# Redesigning a nanobody against a viral protein

The target was the uncharacterized 17.0 kDa protein of Orgyia pseudotsugata multicapsid polyhedrosis virus.

Target sequence: MLLTVYLKDKQYYLFKLFREIWPSCTTECRICLETLGTEGGVVGVPDNGLLNLDKMFHAECIERWKRGRNRDPFNRAIKYYFAFPPPTLHECKALLEHTRGFIGDDEMDRVYSLVHQRVTTEDALDVELNFARFFKDDARAVGGGQ

Starting nanobody, numbered sequentially: QVQLVESGGGVVQPGRSLRLSCAASGFTLYDYIMGWYRQAPGKQRELVARIGAFGTKSNYADSVKGRFTISRDNSKNTMYLQMNSLKPEDTAVYYCAAQYVLSYSPTESHWGQGTQVTVSS

Predicted starting complex, target first:
Amino acid sequence: MLLTVYLKDKQYYLFKLFREIWPSCTTECRICLETLGTEGGVVGVPDNGLLNLDKMFHAECIERWKRGRNRDPFNRAIKYYFAFPPPTLHECKALLEHTRGFIGDDEMDRVYSLVHQRVTTEDALDVELNFARFFKDDARAVGGGQ
Amino acid sequence: QVQLVESGGGVVQPGRSLRLSCAASGFTLYDYIMGWYRQAPGKQRELVARIGAFGTKSNYADSVKGRFTISRDNSKNTMYLQMNSLKPEDTAVYYCAAQYVLSYSPTESHWGQGTQVTVSS
Repeated sequence: MLLTVYLKDKQYYLFKLFREIWPSCTTECRICLETLGTEGGVVGVPDNGLLNLDKMFHAECIERWKRGRNRDPFNRAIKYYFAFPPPTLHECKALLEHTRGFIGDDEMDRVYSLVHQRVTTEDALDVELNFARFFKDDARAVGGGQ
Repeated sequence: QVQLVESGGGVVQPGRSLRLSCAASGFTLYDYIMGWYRQAPGKQRELVARIGAFGTKSNYADSVKGRFTISRDNSKNTMYLQMNSLKPEDTAVYYCAAQYVLSYSPTESHWGQGTQVTVSS
């Protein structure tokens, strides 16, 4: 899908983008493996601020998981949870303010950098995005060190 | 010390069944997505099956769908792979793996050492 946006507020551009393309994405909950619906889910931001869009959850699953746990063997906590796609511009801004970058392979970081560069150098542009590939390619993470 | 230990491999004839087990020690499987992978000689390691932390949903590679069943028993800290109707192309080393559900790095994954499955007449 091509979108023409004015680039003075890239947070507003990303808010629109997340909301408009989400219904065409397929993403698994990282706890139960069932797909997330069109209403979305929850994404976590760890202490280091590196967001991984492959790590999404049903709100109910993360709440059930948290209630059932006494120990974390890696002692790592998600510091913030945000609805994803963000339901309002305010929540999108809050998510982006707590995010320093994406966790993923170099291709995902490259895609983000290219979109960011176009958004910051032009007042309006057409943008073609394919988030479905972003959410489906999980083999490397499960493979544990390929 | 954290370990995953596979067992139940062996040599069987085509059409027979095997049940693999993966026992965890030093950590509880309760917080992990679990999976079975296999690697045949000269080939890349491939995903065979995954099971969610709640044990209610499982995913399978197309090549094993309908023949293999992944399950978990969190009270025994063990995951299983029931392999039915085995074929020669199922011959591989089978590895179990555990991925922490909130993992943000590969260092939060655990791998077993592997168990050999050989299907031949």

All structures and binding outcomes here were computed predictions, not measurements.

## Round 1: Tyr30 to Glu and Ser103 to Asp

The binder's Tyr30, in CDR1, lay against target Arg69, while Ser103, in CDR3, grazed target Lys55. Replacing them with Glu and Asp left predicted affinity about the same. Each acid formed a salt bridge with its basic neighbor, to no apparent advantage, and the starting design remained the baseline.

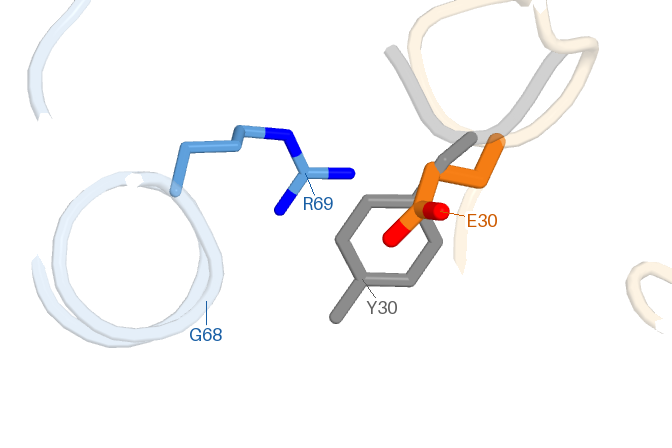
Tyr30 to Glu, with the old side chain gray, the new one orange, and target Gly68 and Arg69 blue. Dashes in these pictures mark polar contacts in a single prediction; some don't hold up in repeat predictions, and the text doesn't count them.

## Round 2: Tyr30 to Phe and Tyr104 to Gln

Tyr30 became Phe, and Gln replaced Tyr104, which hydrogen-bonded to the target's Gly44 backbone and touched a patch including Pro46, Lys55 and Ile78. In the model, the nanobody ended up binding about as well as before. Phe30 kept the backbone hydrogen bond to target Arg69, while Gln104 made only faint contact, suggesting that the ring at 104 was dispensable.

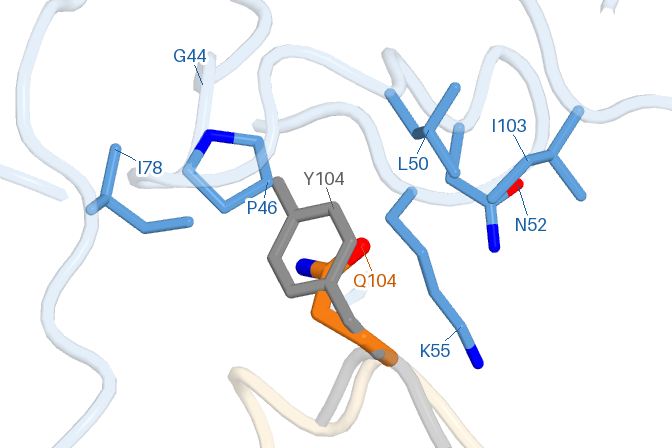
Tyr104 to Gln, near target Gly44, Pro46, Lys55 and Ile78.

## Round 3: Val101 to Phe and Tyr104 to Met

Val101, a CDR3 residue resting on target Ile31 and Trp65, became Phe, and Tyr104 became Met. Under these replacements, predicted binding was essentially unaffected. Phe101 found the same partners as valine, and Met104 only skimmed the surface. Neither was kept.

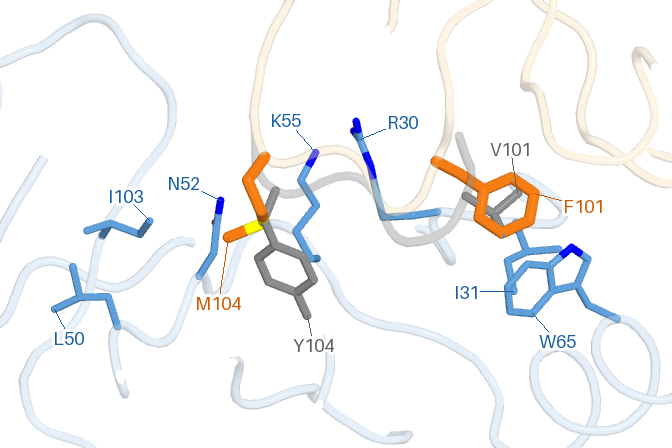
Val101 to Phe and Tyr104 to Met, with target Ile31, Asn52, Lys55 and Trp65.

## Round 4: Leu102 to Trp and Ser103 to Ala

In CDR3, Leu102 sat against the target's hydrophobic Phe57, Trp65 and Ile78. It became Trp, and neighboring Ser103 became Ala. Relative to the baseline, the pair was predicted to bind about the same, and was not kept. The binder could not be placed reliably, so contacts offered no explanation.

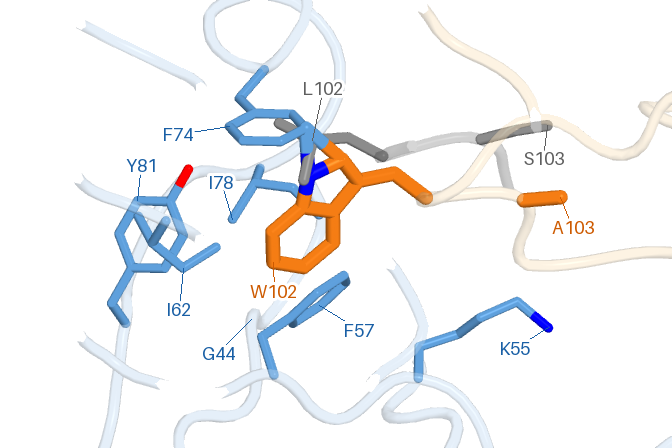
Leu102 to Trp and Ser103 to Ala, with target Lys55, Phe57, Phe74 and Ile78.

## Round 5: Lys57 to Tyr and Glu108 to Asp

Tyr replaced Lys57, which lay along target Leu33 and Glu34 from CDR2, and Asp replaced Glu108, which brushed target Phe74 from CDR3. Predicted binding afterward was stronger, and both entered the baseline.

Tyr57 kept lysine's partners, while Asp108 had no consistent contact. An aromatic ring may cover the target's Leu33 better than a flexible, charged chain, though this round could not separate the replacements.

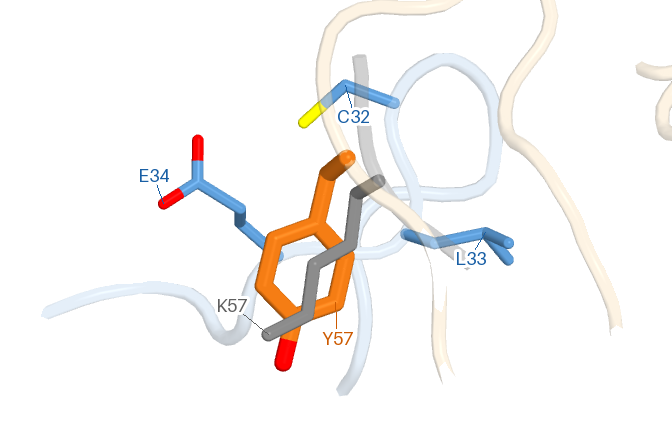
Lys57 to Tyr, beside target Cys32, Leu33 and Glu34.

## Round 6: Tyr57 to Lys and Ser103 to Gly

Tyr57 went back to Lys, and Ser103, whose backbone now hydrogen-bonded to target Lys55, became Gly. The combination spared predicted affinity, leaving the baseline as it was. Lys57 added a salt bridge to target Glu34, and Gly103 preserved the backbone bond, which needs no side chain.

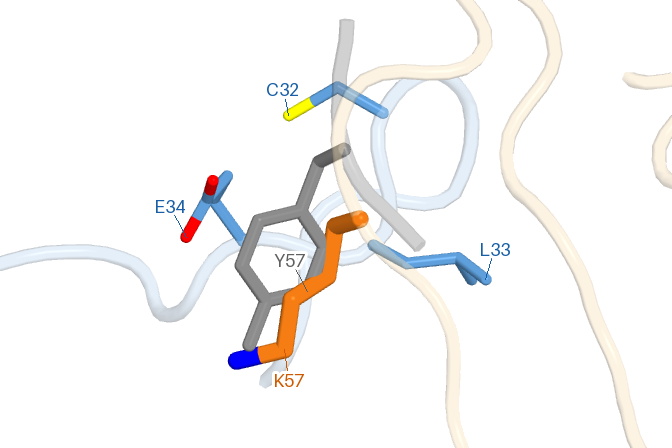
Tyr57 to Lys, beside target Cys32, Leu33 and Glu34.

## Round 7: Ile33 to Trp

The binder's Ile33, in CDR1, touched target Arg30 and Leu33. With Trp there, the design ended up with similar predicted binding and was not adopted. The larger ring held on to target Leu33 but lost Arg30, so extra bulk seemed to buy nothing.

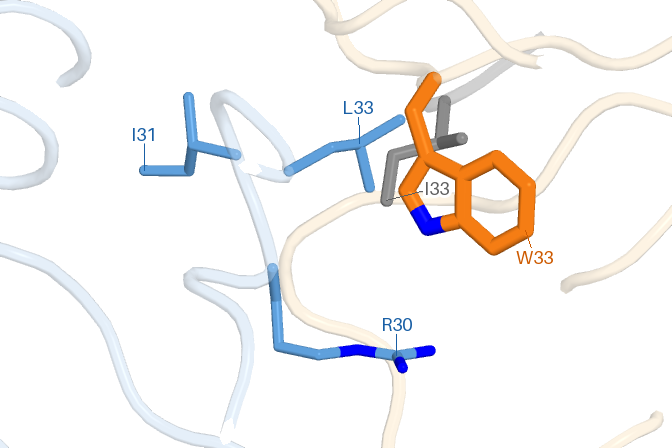
Binder Ile33 to Trp, with target Arg30, Ile31 and Leu33.

## Round 8: Ile51 to Met and Asn59 to Trp

Both CDR2 residues were peripheral: Ile51 lightly touched target Leu33, and Asn59 grazed target Glu28 and Leu33. With Met and Trp in their places, predicted binding was far worse. No dependable bound arrangement emerged. The new side chains may have crowded the interface or distorted the loop, but neither could be singled out.

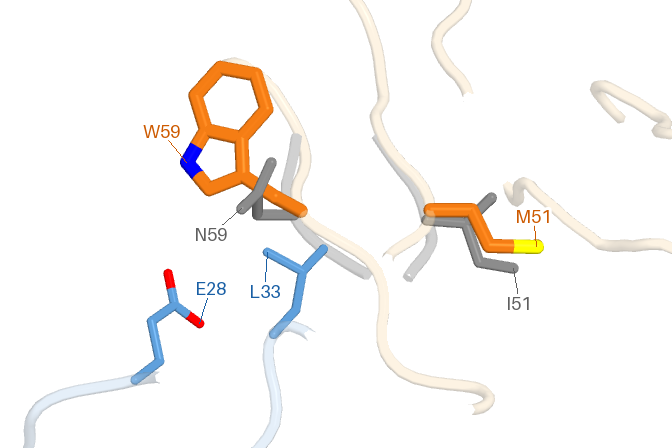
Ile51 to Met and Asn59 to Trp near target Glu28 and Leu33, with the old binder laid onto the new pose.

## Round 9: Asp31 to Ala

Asp31, in CDR1, formed a salt bridge with target Arg69. Relative to the baseline, the Ala variant probably bound worse in the model. Ala31 touched target Trp65, but the bridge was gone, as were CDR3 hydrogen bonds to target Lys55 and Gly44. A small nonpolar contact was perhaps a poor exchange for the charge pair, and Asp31 stayed.

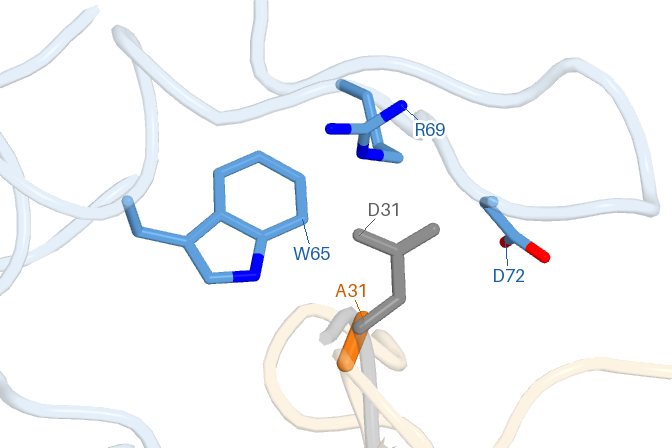
Asp31 to Ala, with target Trp65, Arg69 and Asp72.

## Round 10: Tyr30 to Phe and Gln99 to Glu

Phe replaced Tyr30, by now resting on target Trp65 and Gly68, and Glu replaced Gln99, a CDR3 residue just within reach of target Arg30 and Lys55. Computed binding after the change was stronger, and both were carried forward.

Phe30 leaned on target Arg69, and Glu99 formed salt bridges with target Arg30 and Lys55. Matching that positive patch was a plausible source of the gain, although Phe30 may have contributed.

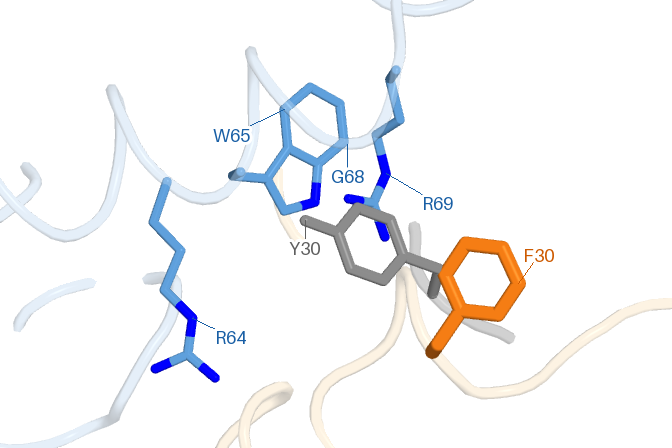
Tyr30 to Phe, with target Arg64, Trp65, Gly68 and Arg69.

## Round 11: Ser103 to Gly and Tyr104 to Gln

Ser103 bonded through its backbone to target Lys55, and Tyr104 covered target Pro46, Lys55 and Ile78. Replacing them with Gly and Gln left predicted affinity much the same, so the baseline stood. The backbone bond survived, and Gln104 still reached Pro46 and Ile78, again suggesting tolerant positions.

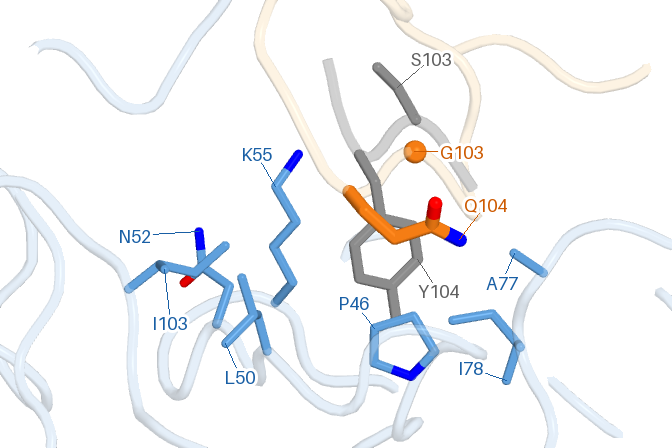
Ser103 to Gly and Tyr104 to Gln, with target Pro46, Lys55 and Ile78.

## Round 12: Leu102 to Pro

Leu102, still against target Phe57, Trp65 and Ile78, became Pro. Under this replacement, modeled binding was worse. The binder shifted, bringing Pro102 to target Lys55, Pro73 and Phe74, while its Ile33 and Glu99 lost their contact and salt bridge with target Arg30. Proline's constrained backbone may have bent CDR3 out of register.

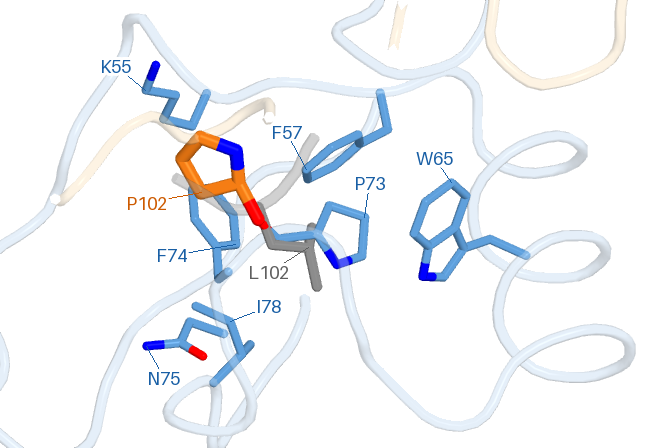
Leu102 to Pro, with target Lys55, Phe57, Trp65, Pro73 and Phe74.

## Round 13: Tyr57 to Lys

Tyr57, lying across target Leu33 and Glu34, was returned to Lys, this time alone. With that reversal, predicted binding was worse. Lysine made a salt bridge with Glu34 but let go of Leu33. In round 6 it had kept that contact with no overall penalty, so covering target Leu33 may matter more than pairing charges here.

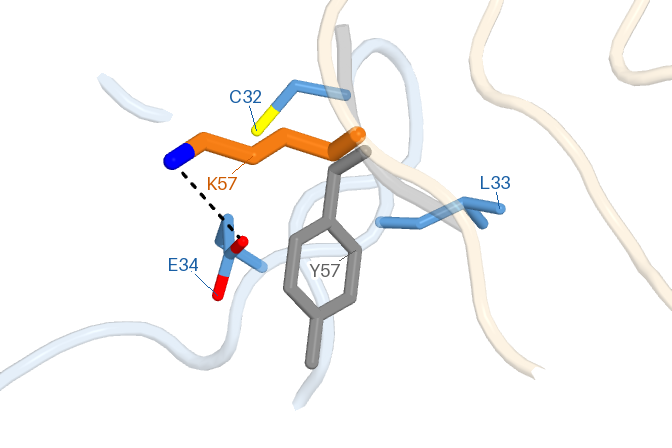
Tyr57 to Lys, next to target Cys32, Leu33 and Glu34.

## Round 14: Glu99 to Leu

Glu99, the salt-bridge partner of target Arg30 and Lys55, became Leu. Relative to the baseline, this variant was predicted to bind worse. Leucine kept only a glancing contact with Arg30. Since it is similar in size to glutamate but nonpolar, this single replacement pointed to the value of the charge.

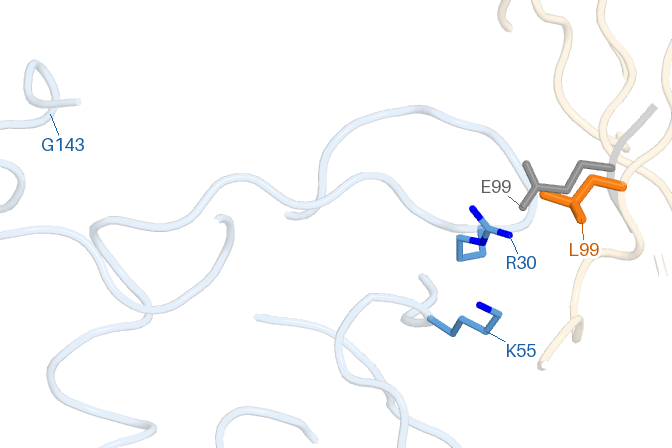
Glu99 to Leu, with target Arg30, Lys55 and Gly143.

## Round 15: Val101 to Phe and Ser109 to Asp

Phe replaced Val101, next to target Ile31 and Trp65, and Asp replaced Ser109, a CDR3 residue with no lasting target contact. Predicted binding afterward was weaker.

Phe101 additionally reached target Arg30 and Phe57, and Asp109 stayed unengaged, but Leu102 and Tyr104 both lost target Ile78. The ring may have displaced the loop, though it had been tolerated in round 3, and Asp109 could also have been responsible.

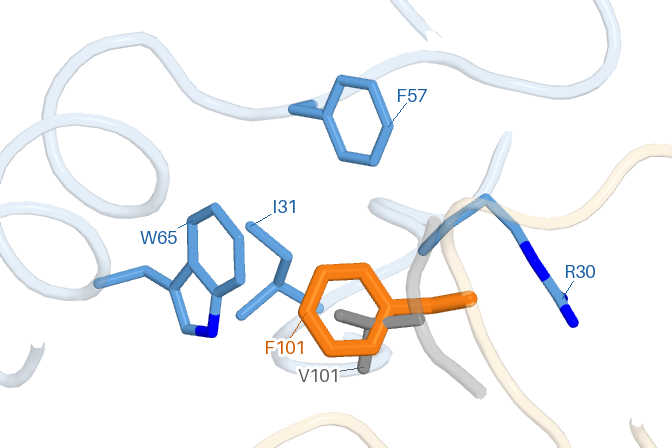
Val101 to Phe, with target Arg30, Ile31, Phe57 and Trp65.

## Round 16: Tyr100 to Phe and Leu102 to Arg

Tyr100, in CDR3 against target Phe74, became Phe, and Leu102, on its hydrophobic patch, became Arg. The pair probably compromised predicted affinity. The binder moved, Phe100 only grazed target Pro73, and Arg102 ended up near target Arg30 and Arg140. Lost hydrophobic contact and charge repulsion were plausible causes, though removing tyrosine's hydroxyl may also have mattered.

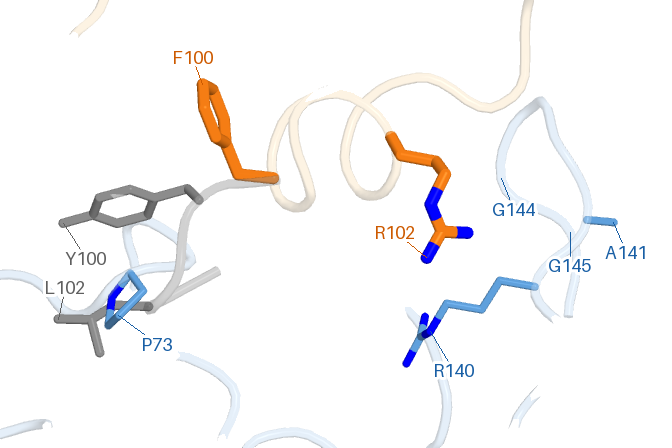
Tyr100 to Phe and Leu102 to Arg near target Pro73 and Arg140, with the old binder laid onto the new pose.

## Round 17: Leu102 to Val

Leu102, touching target Phe57, Trp65 and Ile78, was shortened to Val. The nanobody ended up binding better in the model, and Val102 joined the baseline.

Valine nestled among target Lys55, Phe57, Pro73 and Phe74. Nearby, Tyr100 gained a hydrogen bond to target Arg71, and the Val101 backbone gained one to target Arg30. The smaller side chain may have let CDR3 settle more snugly while, unlike proline, keeping Phe57.

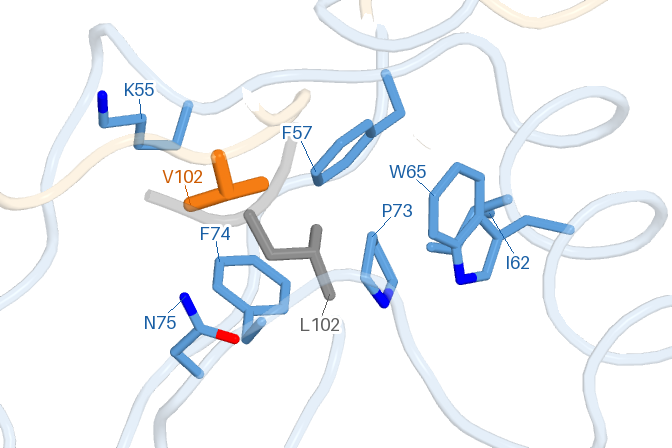
Leu102 to Val, with target Lys55, Phe57, Pro73 and Phe74.

## The final design

The best design combined Tyr30 to Phe, Lys57 to Tyr, Gln99 to Glu, Leu102 to Val and Glu108 to Asp. It was predicted to bind far better than the starting nanobody, with moderate confidence in the modeled interface.

Final sequence: QVQLVESGGGVVQPGRSLRLSCAASGFTLFDYIMGWYRQAPGKQRELVARIGAFGTYSNYADSVKGRFTISRDNSKNTMYLQMNSLKPEDTAVYYCAAEYVVSYSPTDSHWGQGTQVTVSS

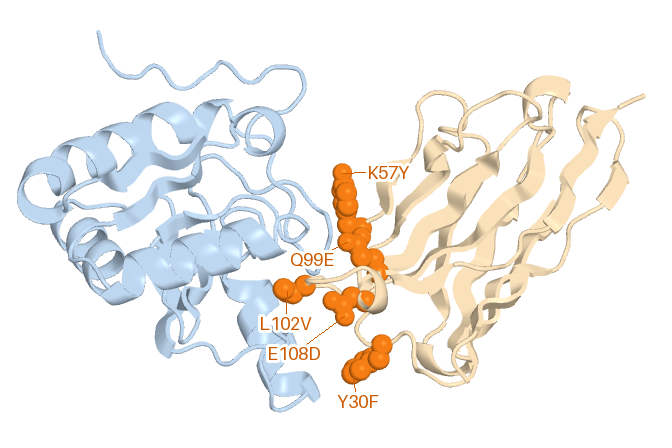
The final complex, with the target pale blue, the binder pale orange and the changed side chains as orange spheres.

## What this target wants from a binder

The predictions favored acids facing the target's basic residues: Glu99 by target Arg30, and probably Asp31 by target Arg69 and Arg71. Not every salt bridge helped, since acids added together at binder positions 30 and 103 brought no gain.

They also favored well-fitted nonpolar contact, with aromatic Tyr57 over target Leu33 and compact Val102 against target Phe57 and Phe74. The binder's Ile33, Tyr100 and Val101 supported this interface, and enlarging 33 or 101 showed no benefit. Its Arg50, Ala53 and Phe54, never varied, supplied a salt bridge to target Glu28, a backbone bond to target Ile31 and aromatic contact around target Trp65. Binder positions 103 and 104 were forgiving.

The predictions argued against proline at binder position 102, leucine at 99 and a lone return to lysine at 57. Among pairs, they disfavored Phe101 with Asp109, probably Phe100 with Arg102, and above all Met51 with Trp59.